Q: The target is an HNH domain-containing protein from Eubacteriales, possibly one domain of it: MLKRQRPVRSHHGVVFRTNSANKKRLATDFSHRCGYCDDLDFYAGGYTVYQVEHFAPESKFPDLKYDYDNLIYACPWCNRAKWDKWPSDDPKKNIIGNIGFVDPCTDEYFLHLDRNEDGSIKCLSPLGKYMYDTLHLHLKRHEVIHNIDKLKEAHDRLERNIEEDKEAGKDISVKIATKQLIDDQFFKYYNLLQKLAQEIT

The starting binder is a nanobody: QVKLEESGGGLVQAGGSLRLSCAASGRSSSSGINGWFRQTPGKERELVAAIFGFSSPGHYADSVKGRFTISRDNAKSTVYLQMNSLKPEDTAVYYCAAFNILEVEIYWGPGTQVTVSS

The predicted pose of the binder on its target:
């Protein structure tokens, strides 16, 4: 299923006192996806390029630097966009009115942000609008990466299904035509991603 | 469970035009590939046209390129096939299809007859 999965932290509190040790666990817990934009790290230089993001910012709340419950696996773009933005002087007051951030490891996150049918990210609330604008979730790359992921999974599942049908003696001609369309569309999105990576934005 | 229903088939003279519609109903969380297939007696269904639900250009069988246009109205959950410059060879039962990418399933409409007389 290509629905965004809610990440679940495998640790709590201070367990590791280095970013590298925490990052290794966060990458697994977040399925190699940015906690905010959902982009798979594969499309942006992988694990090495993705970062430990401090939900309550380190610069304002240094005591939470290694608190695993405060850590997010994030792409450099979301991390840079969020930086040290926070709506209050309290690390537990992450929302004031319609301004702030929701921890992507909570079910609450999906009350504020979702995707359109075309794979672009959409806002579901005024707080969602704030996060959308602040984290630059409008960027075309998020739509393109999502569609590449969706098409790759569809390709792999359909290829397996075609092989199963072939072994069962079933007609596969319609599914082969469908797989070709998926592959053509994947290539179109792949080329678009390459073009977007060359643009200064 | 997506339910598909075609409309707009019928009898038309060669050189004429028809517009087929495929209305989708039921609960589906995916946008996927929508297509039109056609079948004559004794032959397998053949792809006529397909569109990806992300505003991509349509894909067409060589025999219909330049004459047929597939389009999608997301607000109405409806896929269209505009068939121009029809030929007797276009006579067939036309089926709309929806491929659910997430479930790897193909849903079919019951079909609509298109008959092109010379």
């Amino acid at each position: 299923m290509l629905k965004r999965q809610r990440p679940v932290r495998s640790h709590h509190g201070v367990v590791f006192r280095t970013n590298s040790a925490n990052k290794k666990r966060l990458a697994t817990d977040f399925s190699h996806r940015c906690g905010y934009c959902d982009d798979l790290d594969f499309y942006a230089g992988g694990y090495t390029v993705y970062q430990v993001e401090h939900f309550a910012p380190e610069s304002k709340f240094p005591d939470l630097k290694y608190d695993y419950d405060n850590l997010i696996y994030a792409c450099p773009w979301c991390n840079r966009a969020k930086w040290d933005k926070w709506p209050s002087d309290d690390p537990k007051k992450n929302i004031i009115g319609n301004i702030g951030f929701v921890d992507p490891c909570t079910d609450e996150y999906f009350l504020h942000l979702d995707r359109n049918e075309d794979g672009s990210i959409k806002c579901l609330s005024p707080l969602g609008k704030y996060m959308y604008d602040t984290l630059h979730l409008h960027l075309k790359r998020h739509e393109v990466i999502h569609n590449i992921d969706k098409l790759k999974e569809a390709h792999d599942r359909l290829e397996r299904n075609i092989e199963e049908d072939k072994e069962a003696g079933k007609d596969i001609s319609v599914k082969i035509a469908t797989k070709q369309l998926i592959d053509d569309q994947f290539f179109k999105y792949y080329n678009l991603l390459q073009k977007l990576a060359q643009e200064i934005t | 469970q997506v339910k598909l229903e075609e409309s707009g088939g019928g009898l038309v003279q060669a050189g004429g035009s028809l517009r087929l519609s495929c209305a989708a109903s039921g609960r589906s969380s995916s946008s996927g590939i929508n297509g039109w297939f056609r079948q004559t007696p004794g032959k397998e269904r053949e792809l006529v046209a397909a569109i990806f639900g992300f505003s991509s250009p349509g894909h067409y069988a060589d025999s219909v390129k330049g004459r047929f246009t597939i389009s999608r109205d997301n607000a109405k959950s409806t896929v269209y096939l505009q068939m121009n410059s029809l030929k007797p060879e276009d006579t067939a039962v036309y089926y709309c299809a929806a491929f659910n990418i997430l479930e790897v399933e193909i849903y079919w409409g019951p079909g609509t007859q298109v008959t092109v007389s010379s």

How does it sit?

A: Numbering each chain sequentially, its CDR loops lie mainly against target helices, from L151 to Q185, while framework F37 and W108 touch target V174. All structures and outcomes here are computed predictions, not measurements.

Q: Binder P57, in CDR2, grazes target K188. Which way does P57N shift affinity?

A: Upward; predicted affinity rises, and this mutant becomes the running best. N57 has no stable contact, but binder F52 gains target L181 and I182. Removing the rigid proline may let the loop settle.

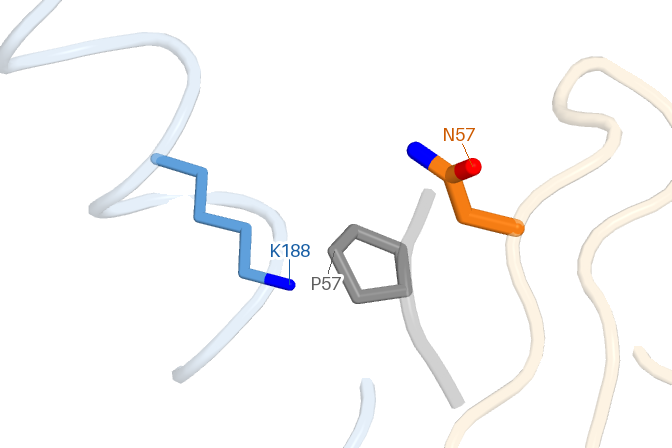
P57N beside target K188, with the old side chain gray, the new one orange and target residues blue. Each close-up shows one of several predicted models, with close polar atoms joined by dashes; the text follows the consensus of the predictions, so the two can differ.

Q: Binder V104, in CDR3, rests against target R157, L158 and N161. Characterise the effect of V104I.

A: Neutral: predicted binding is essentially unaltered, so valine stays. Isoleucine's extra carbon reaches no new partner.

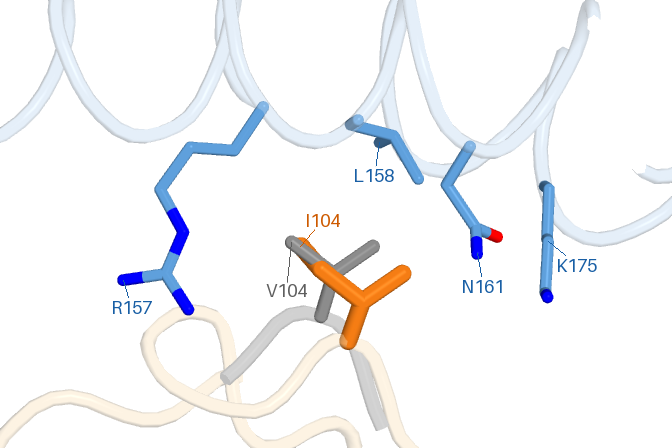
V104I with target R157, L158, N161 and K175.

Q: Binder F99, in CDR3, touches target L158 and T178. Does F99I compromise binding?

A: No, it's a large predicted improvement, and is carried forward. I99 keeps only target T178, while binder S55 and the F54 backbone gain hydrogen bonds to target Q185 and Y189, respectively. Shedding the ring may let CDR2 seat better.

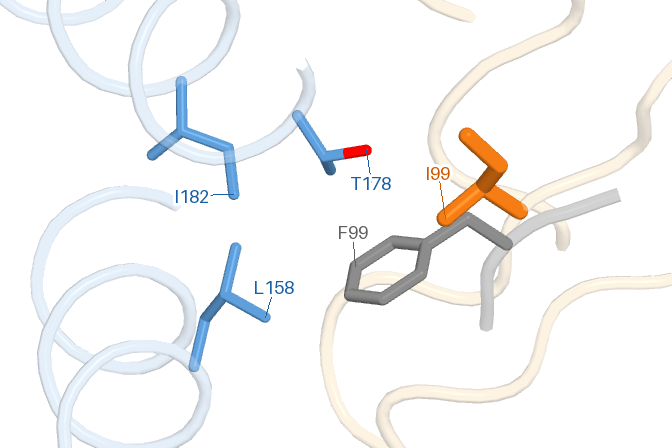
F99I with target L158, T178 and I182.

Q: Binder S31, in CDR1, has no stable partner; V104 meets target R157, L158 and N161; and I106, in CDR3, grazes target V174 and K175. Which way does S31N+V104I+I106Y shift affinity?

A: Upward in the prediction, giving a new running best. N31 hydrogen-bonds to target K150 and the M1 backbone. I104 keeps valine's partners, while Y106 lies against target V174 and K175 and hydrogen-bonds to T178. The added polar contacts may help, but no replacement earns sole credit.

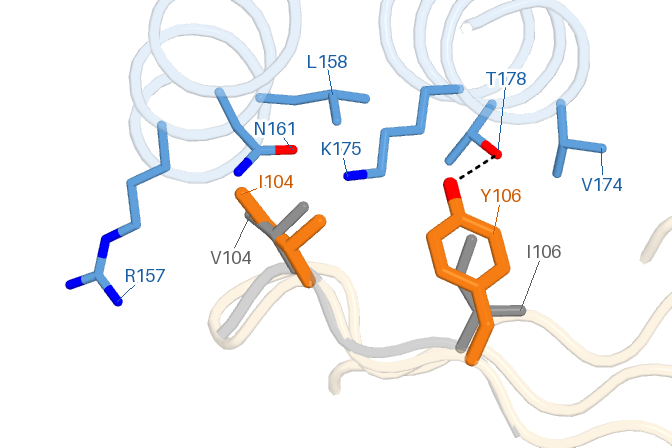
V104I+I106Y with target R157, L158, N161, V174, K175 and T178.

Q: Binder F54, in CDR2, nestles among target D118, N147, K150, L151 and Y189. In CDR3, I99 grazes target T178 and I101 touches target A154 and I182. Characterise F54L+I99N+I101F.

A: Strongly unfavourable: predicted binding suffers, and the mutant is dropped. L54 has no lasting contact, N99 still grazes target T178, and F101 moves to target K150 and L151. Losing the F54 ring plausibly hurts, though the replacements cannot be separated.

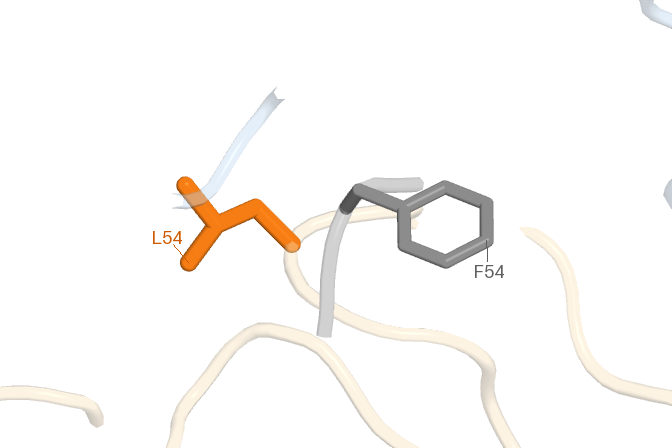
F54L, with the old binder laid onto the new pose and no target residue close enough to draw.

Q: Binder L102, in CDR3, touches target L2, E153 and A154, and its backbone hydrogen-bonds to R157. With F54 and I104 placed as described, does F54L+L102F+I104V compromise binding?

A: Yes, severely in the prediction, so the running best stands. L54 reaches only target E117, F102 keeps just the backbone bond, and V104 retains its partners. Lost packing in both loops may be responsible.

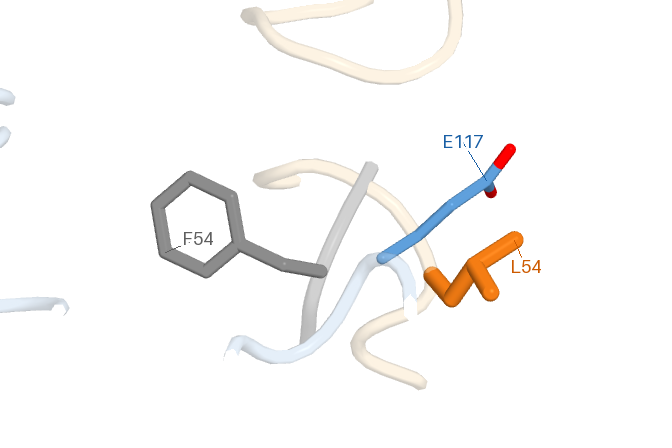
F54L near target E117, with the old binder laid onto the new pose.

Q: Binder N57 now hydrogen-bonds to target Q185 and touches K188. Predict how N57W shifts affinity.

A: In neither direction; expected affinity is about unchanged, and asparagine stays. W57 lies against target Q185, K188 and Y189, perhaps trading a hydrogen bond for comparable packing.

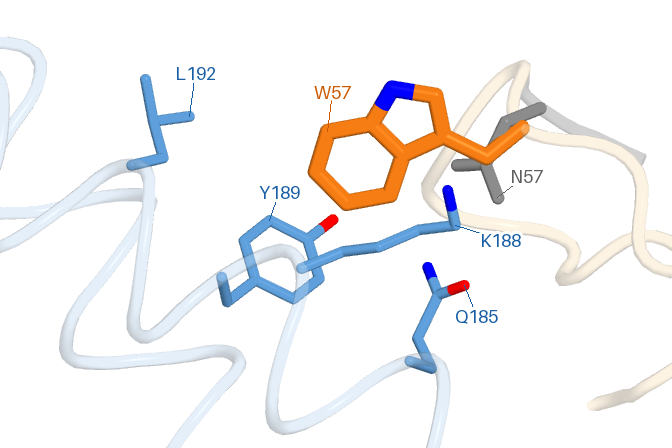
N57W with target Q185, K188, Y189 and L192.

Q: Binder F52, in CDR2, contacts target L151, L181, I182 and Q185. Characterise the effect of F52R.

A: Unfavourable: modelled binding suffers, so phenylalanine stays. R52 keeps target Q185 and hydrogen-bonds to N147, but leaves the hydrophobic residues and sits near positively charged K150. Lost packing and repulsion probably outweigh the new bond.

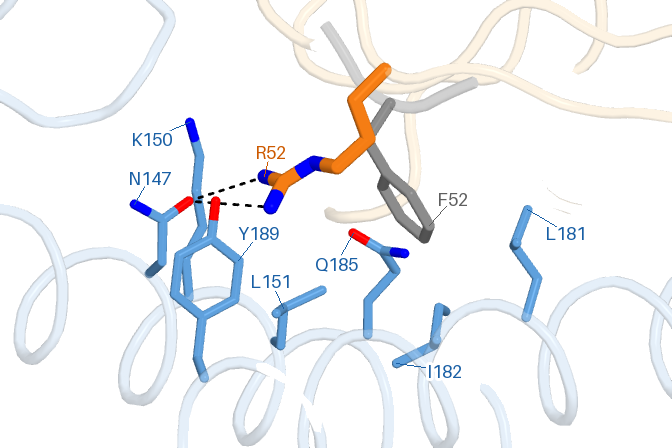
F52R with target N147, K150, L151, L181, I182 and Q185.

Q: Binder S30, in CDR1, touches target E117 and hydrogen-bonds to the M1 backbone. F54 sits by target K150 and Y189, and I101 by target A154 and I182. Does S30A+F54M+I101V compromise binding?

A: Yes, predicted binding is far worse, and nothing is kept. A30 loses the hydrogen bond, M54 touches only target E117 and D118, and V101 keeps its partners. Flexible methionine may substitute poorly for a flat ring, but all three replacements could contribute.

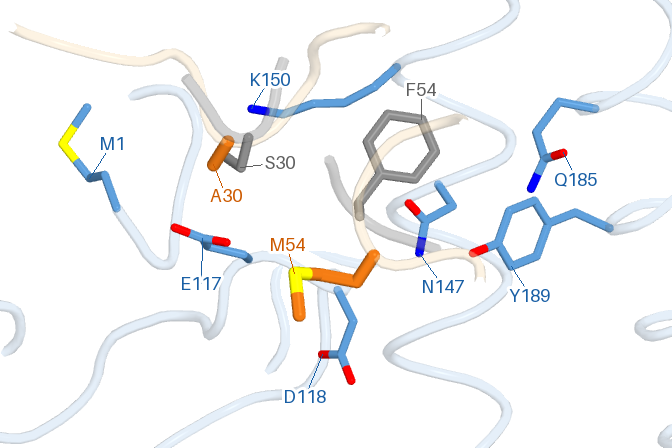
S30A+F54M with target M1, E117, D118, N147, K150 and Y189.

Q: Binder E103, in CDR3, just brushes target R157. Which way does E103R shift affinity?

A: Neither way, by prediction, so glutamate stays. R103 finds no stable partner, suggesting that charge matters little at this peripheral position.

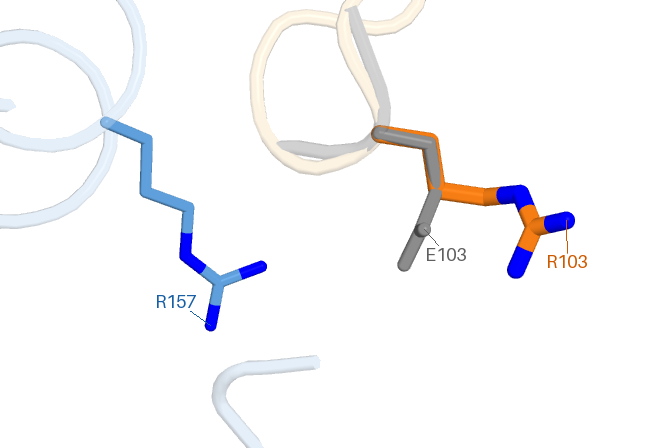
E103R with target R157.

Q: Binder Y106 lies against target V174 and K175 and hydrogen-bonds to T178. Characterise Y106E.

A: Neutral: computed binding is about the same, and tyrosine stays. E106 loses that bond and only skims target V174 and K175, so tyrosine's contacts appear dispensable.

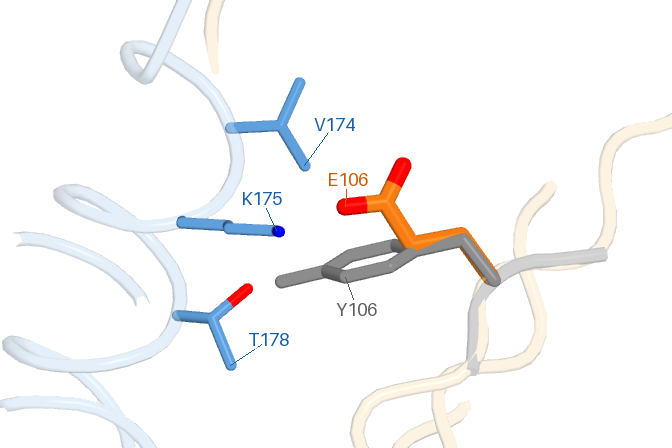
Y106E with target V174, K175 and T178.

Q: Binder I33, in CDR1, touches target L181, while F54 sits by target K150 and Y189, and L102 by target E153 and A154. Does I33A+F54A+L102H compromise binding?

A: Yes, the predicted loss is large, and the running best stands. Neither alanine holds a contact, H102 moves to target K150 and L151, and the binder shifts position. Stripping several hydrophobic side chains probably undermines its seating.

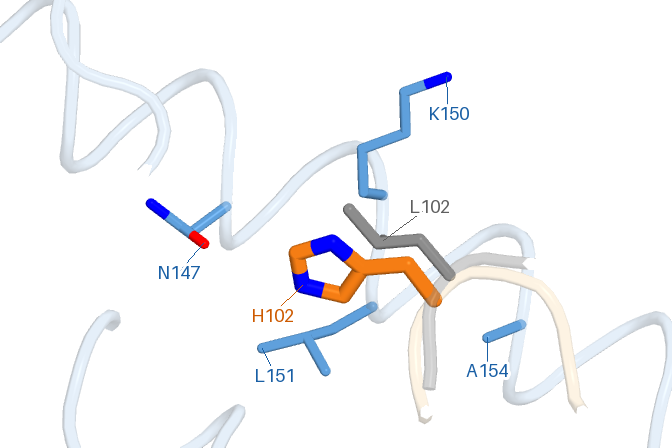
L102H with target N147, K150, L151 and A154, the old binder laid onto the new pose.

Q: Binder I101 touches target A154 and I182. Which way does I101V alone shift affinity?

A: Downward; predicted affinity drops, so isoleucine stays. Valine keeps both partners, so these contacts don't explain the drop; it may fill the space less snugly.

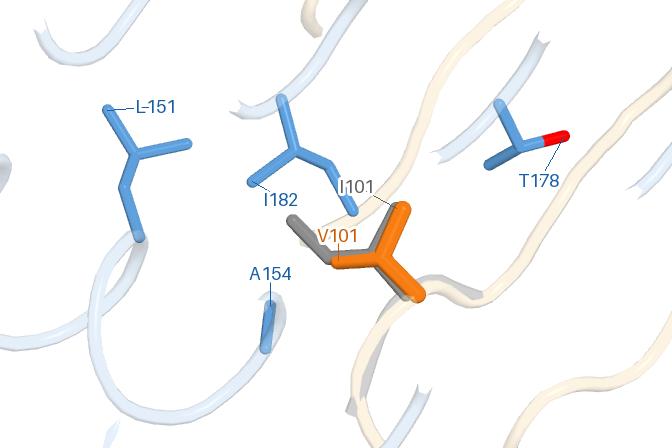
I101V with target L151, A154, T178 and I182.

Q: Binder F52 covers target L151, L181, I182 and Q185. Characterise the effect of F52N.

A: Strongly unfavourable: predicted binding suffers, and the mutant is dropped. N52 merely brushes target Q185, and the binder repositions. As with arginine, a polar side chain seems unable to replace the ring on this hydrophobic patch.

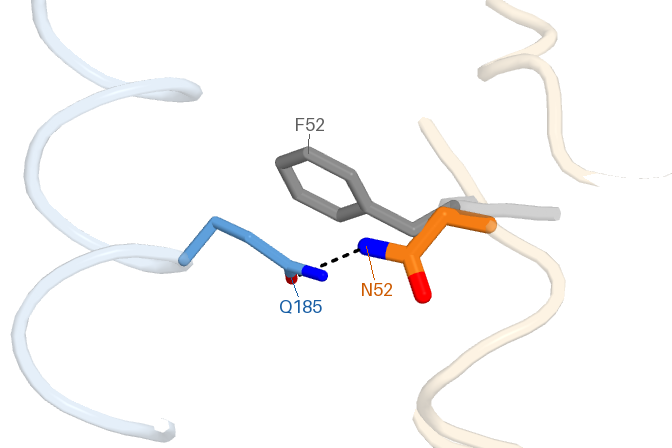
F52N near target Q185, with the old binder laid onto the new pose.

Q: Binder S29, in CDR1, has no lasting target contact. Does S29L compromise binding?

A: No, it roughly matches the running best in the prediction, and serine stays. Leucine also finds no partner, which probably explains the tolerance.

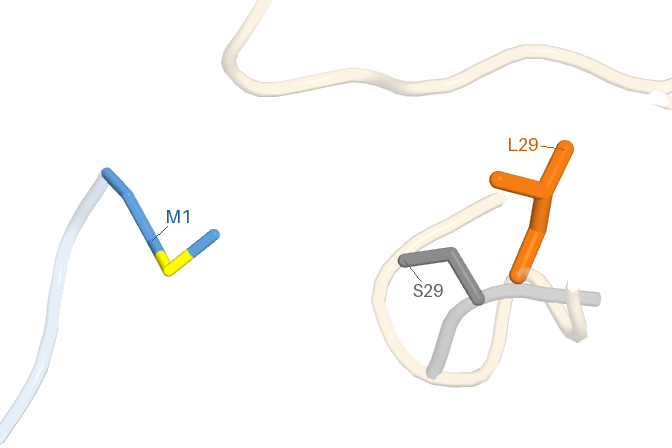
S29L with target M1.

Q: Binder I104 rests against target R157, L158 and N161. Predict how I104W shifts affinity.

A: Downward; expected affinity drops, and isoleucine stays. W104 leaves target N161 but adds A154, T178 and I182, hydrogen-bonding to the A154 backbone. Meanwhile, binder I101 loses target I182 and binder L102 loses target E153. The bulky ring may crowd out its neighbours.

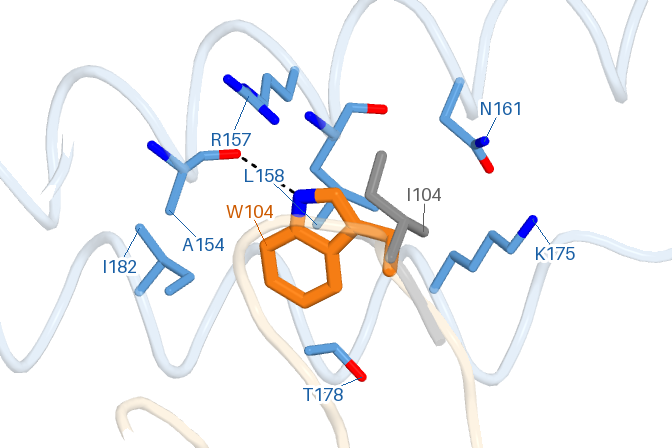
I104W with target A154, R157, L158, N161, T178 and I182.

Q: Which design is best overall?

A: The one carrying S31N+P57N+F99I+V104I+I106Y, confidently modelled and predicted to bind far better than the start: QVKLEESGGGLVQAGGSLRLSCAASGRSSSNGINGWFRQTPGKERELVAAIFGFSSNGHYADSVKGRFTISRDNAKSTVYLQMNSLKPEDTAVYYCAAINILEIEYYWGPGTQVTVSS

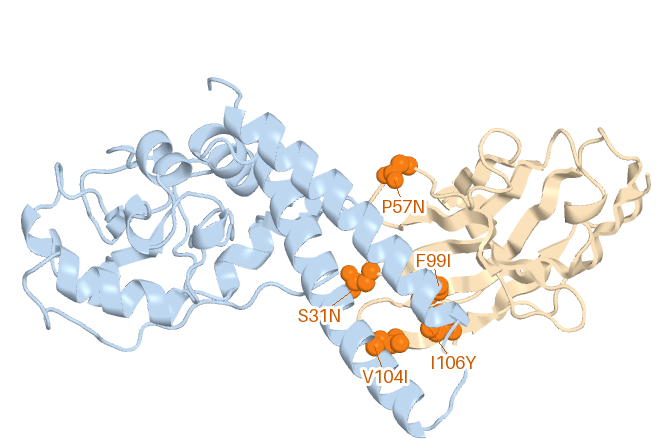
The final complex, target pale blue and binder pale orange, with side chains that differ from the start as orange spheres.

Q: What does this target want from a binder?

A: The predictions favour well-fitted hydrophobic side chains against its helices. Binder F52 covers the patch around target L151, L181 and I182, and position 101 prefers isoleucine to valine. Binder F54 and L102 also look worth keeping, although they are only ever replaced alongside other residues.

Elsewhere on the binder, the predictions favour isoleucine over phenylalanine at 99, valine or isoleucine at 104, and asparagine or tryptophan over proline at 57. N31 adds hydrogen bonds whose separate value is unknown, while 29, 103 and 106 tolerate the replacements tried. They argue against polar or positive side chains at 52, trimming 101, and excess bulk at 99 or 104, even when that bulk touches more of the target.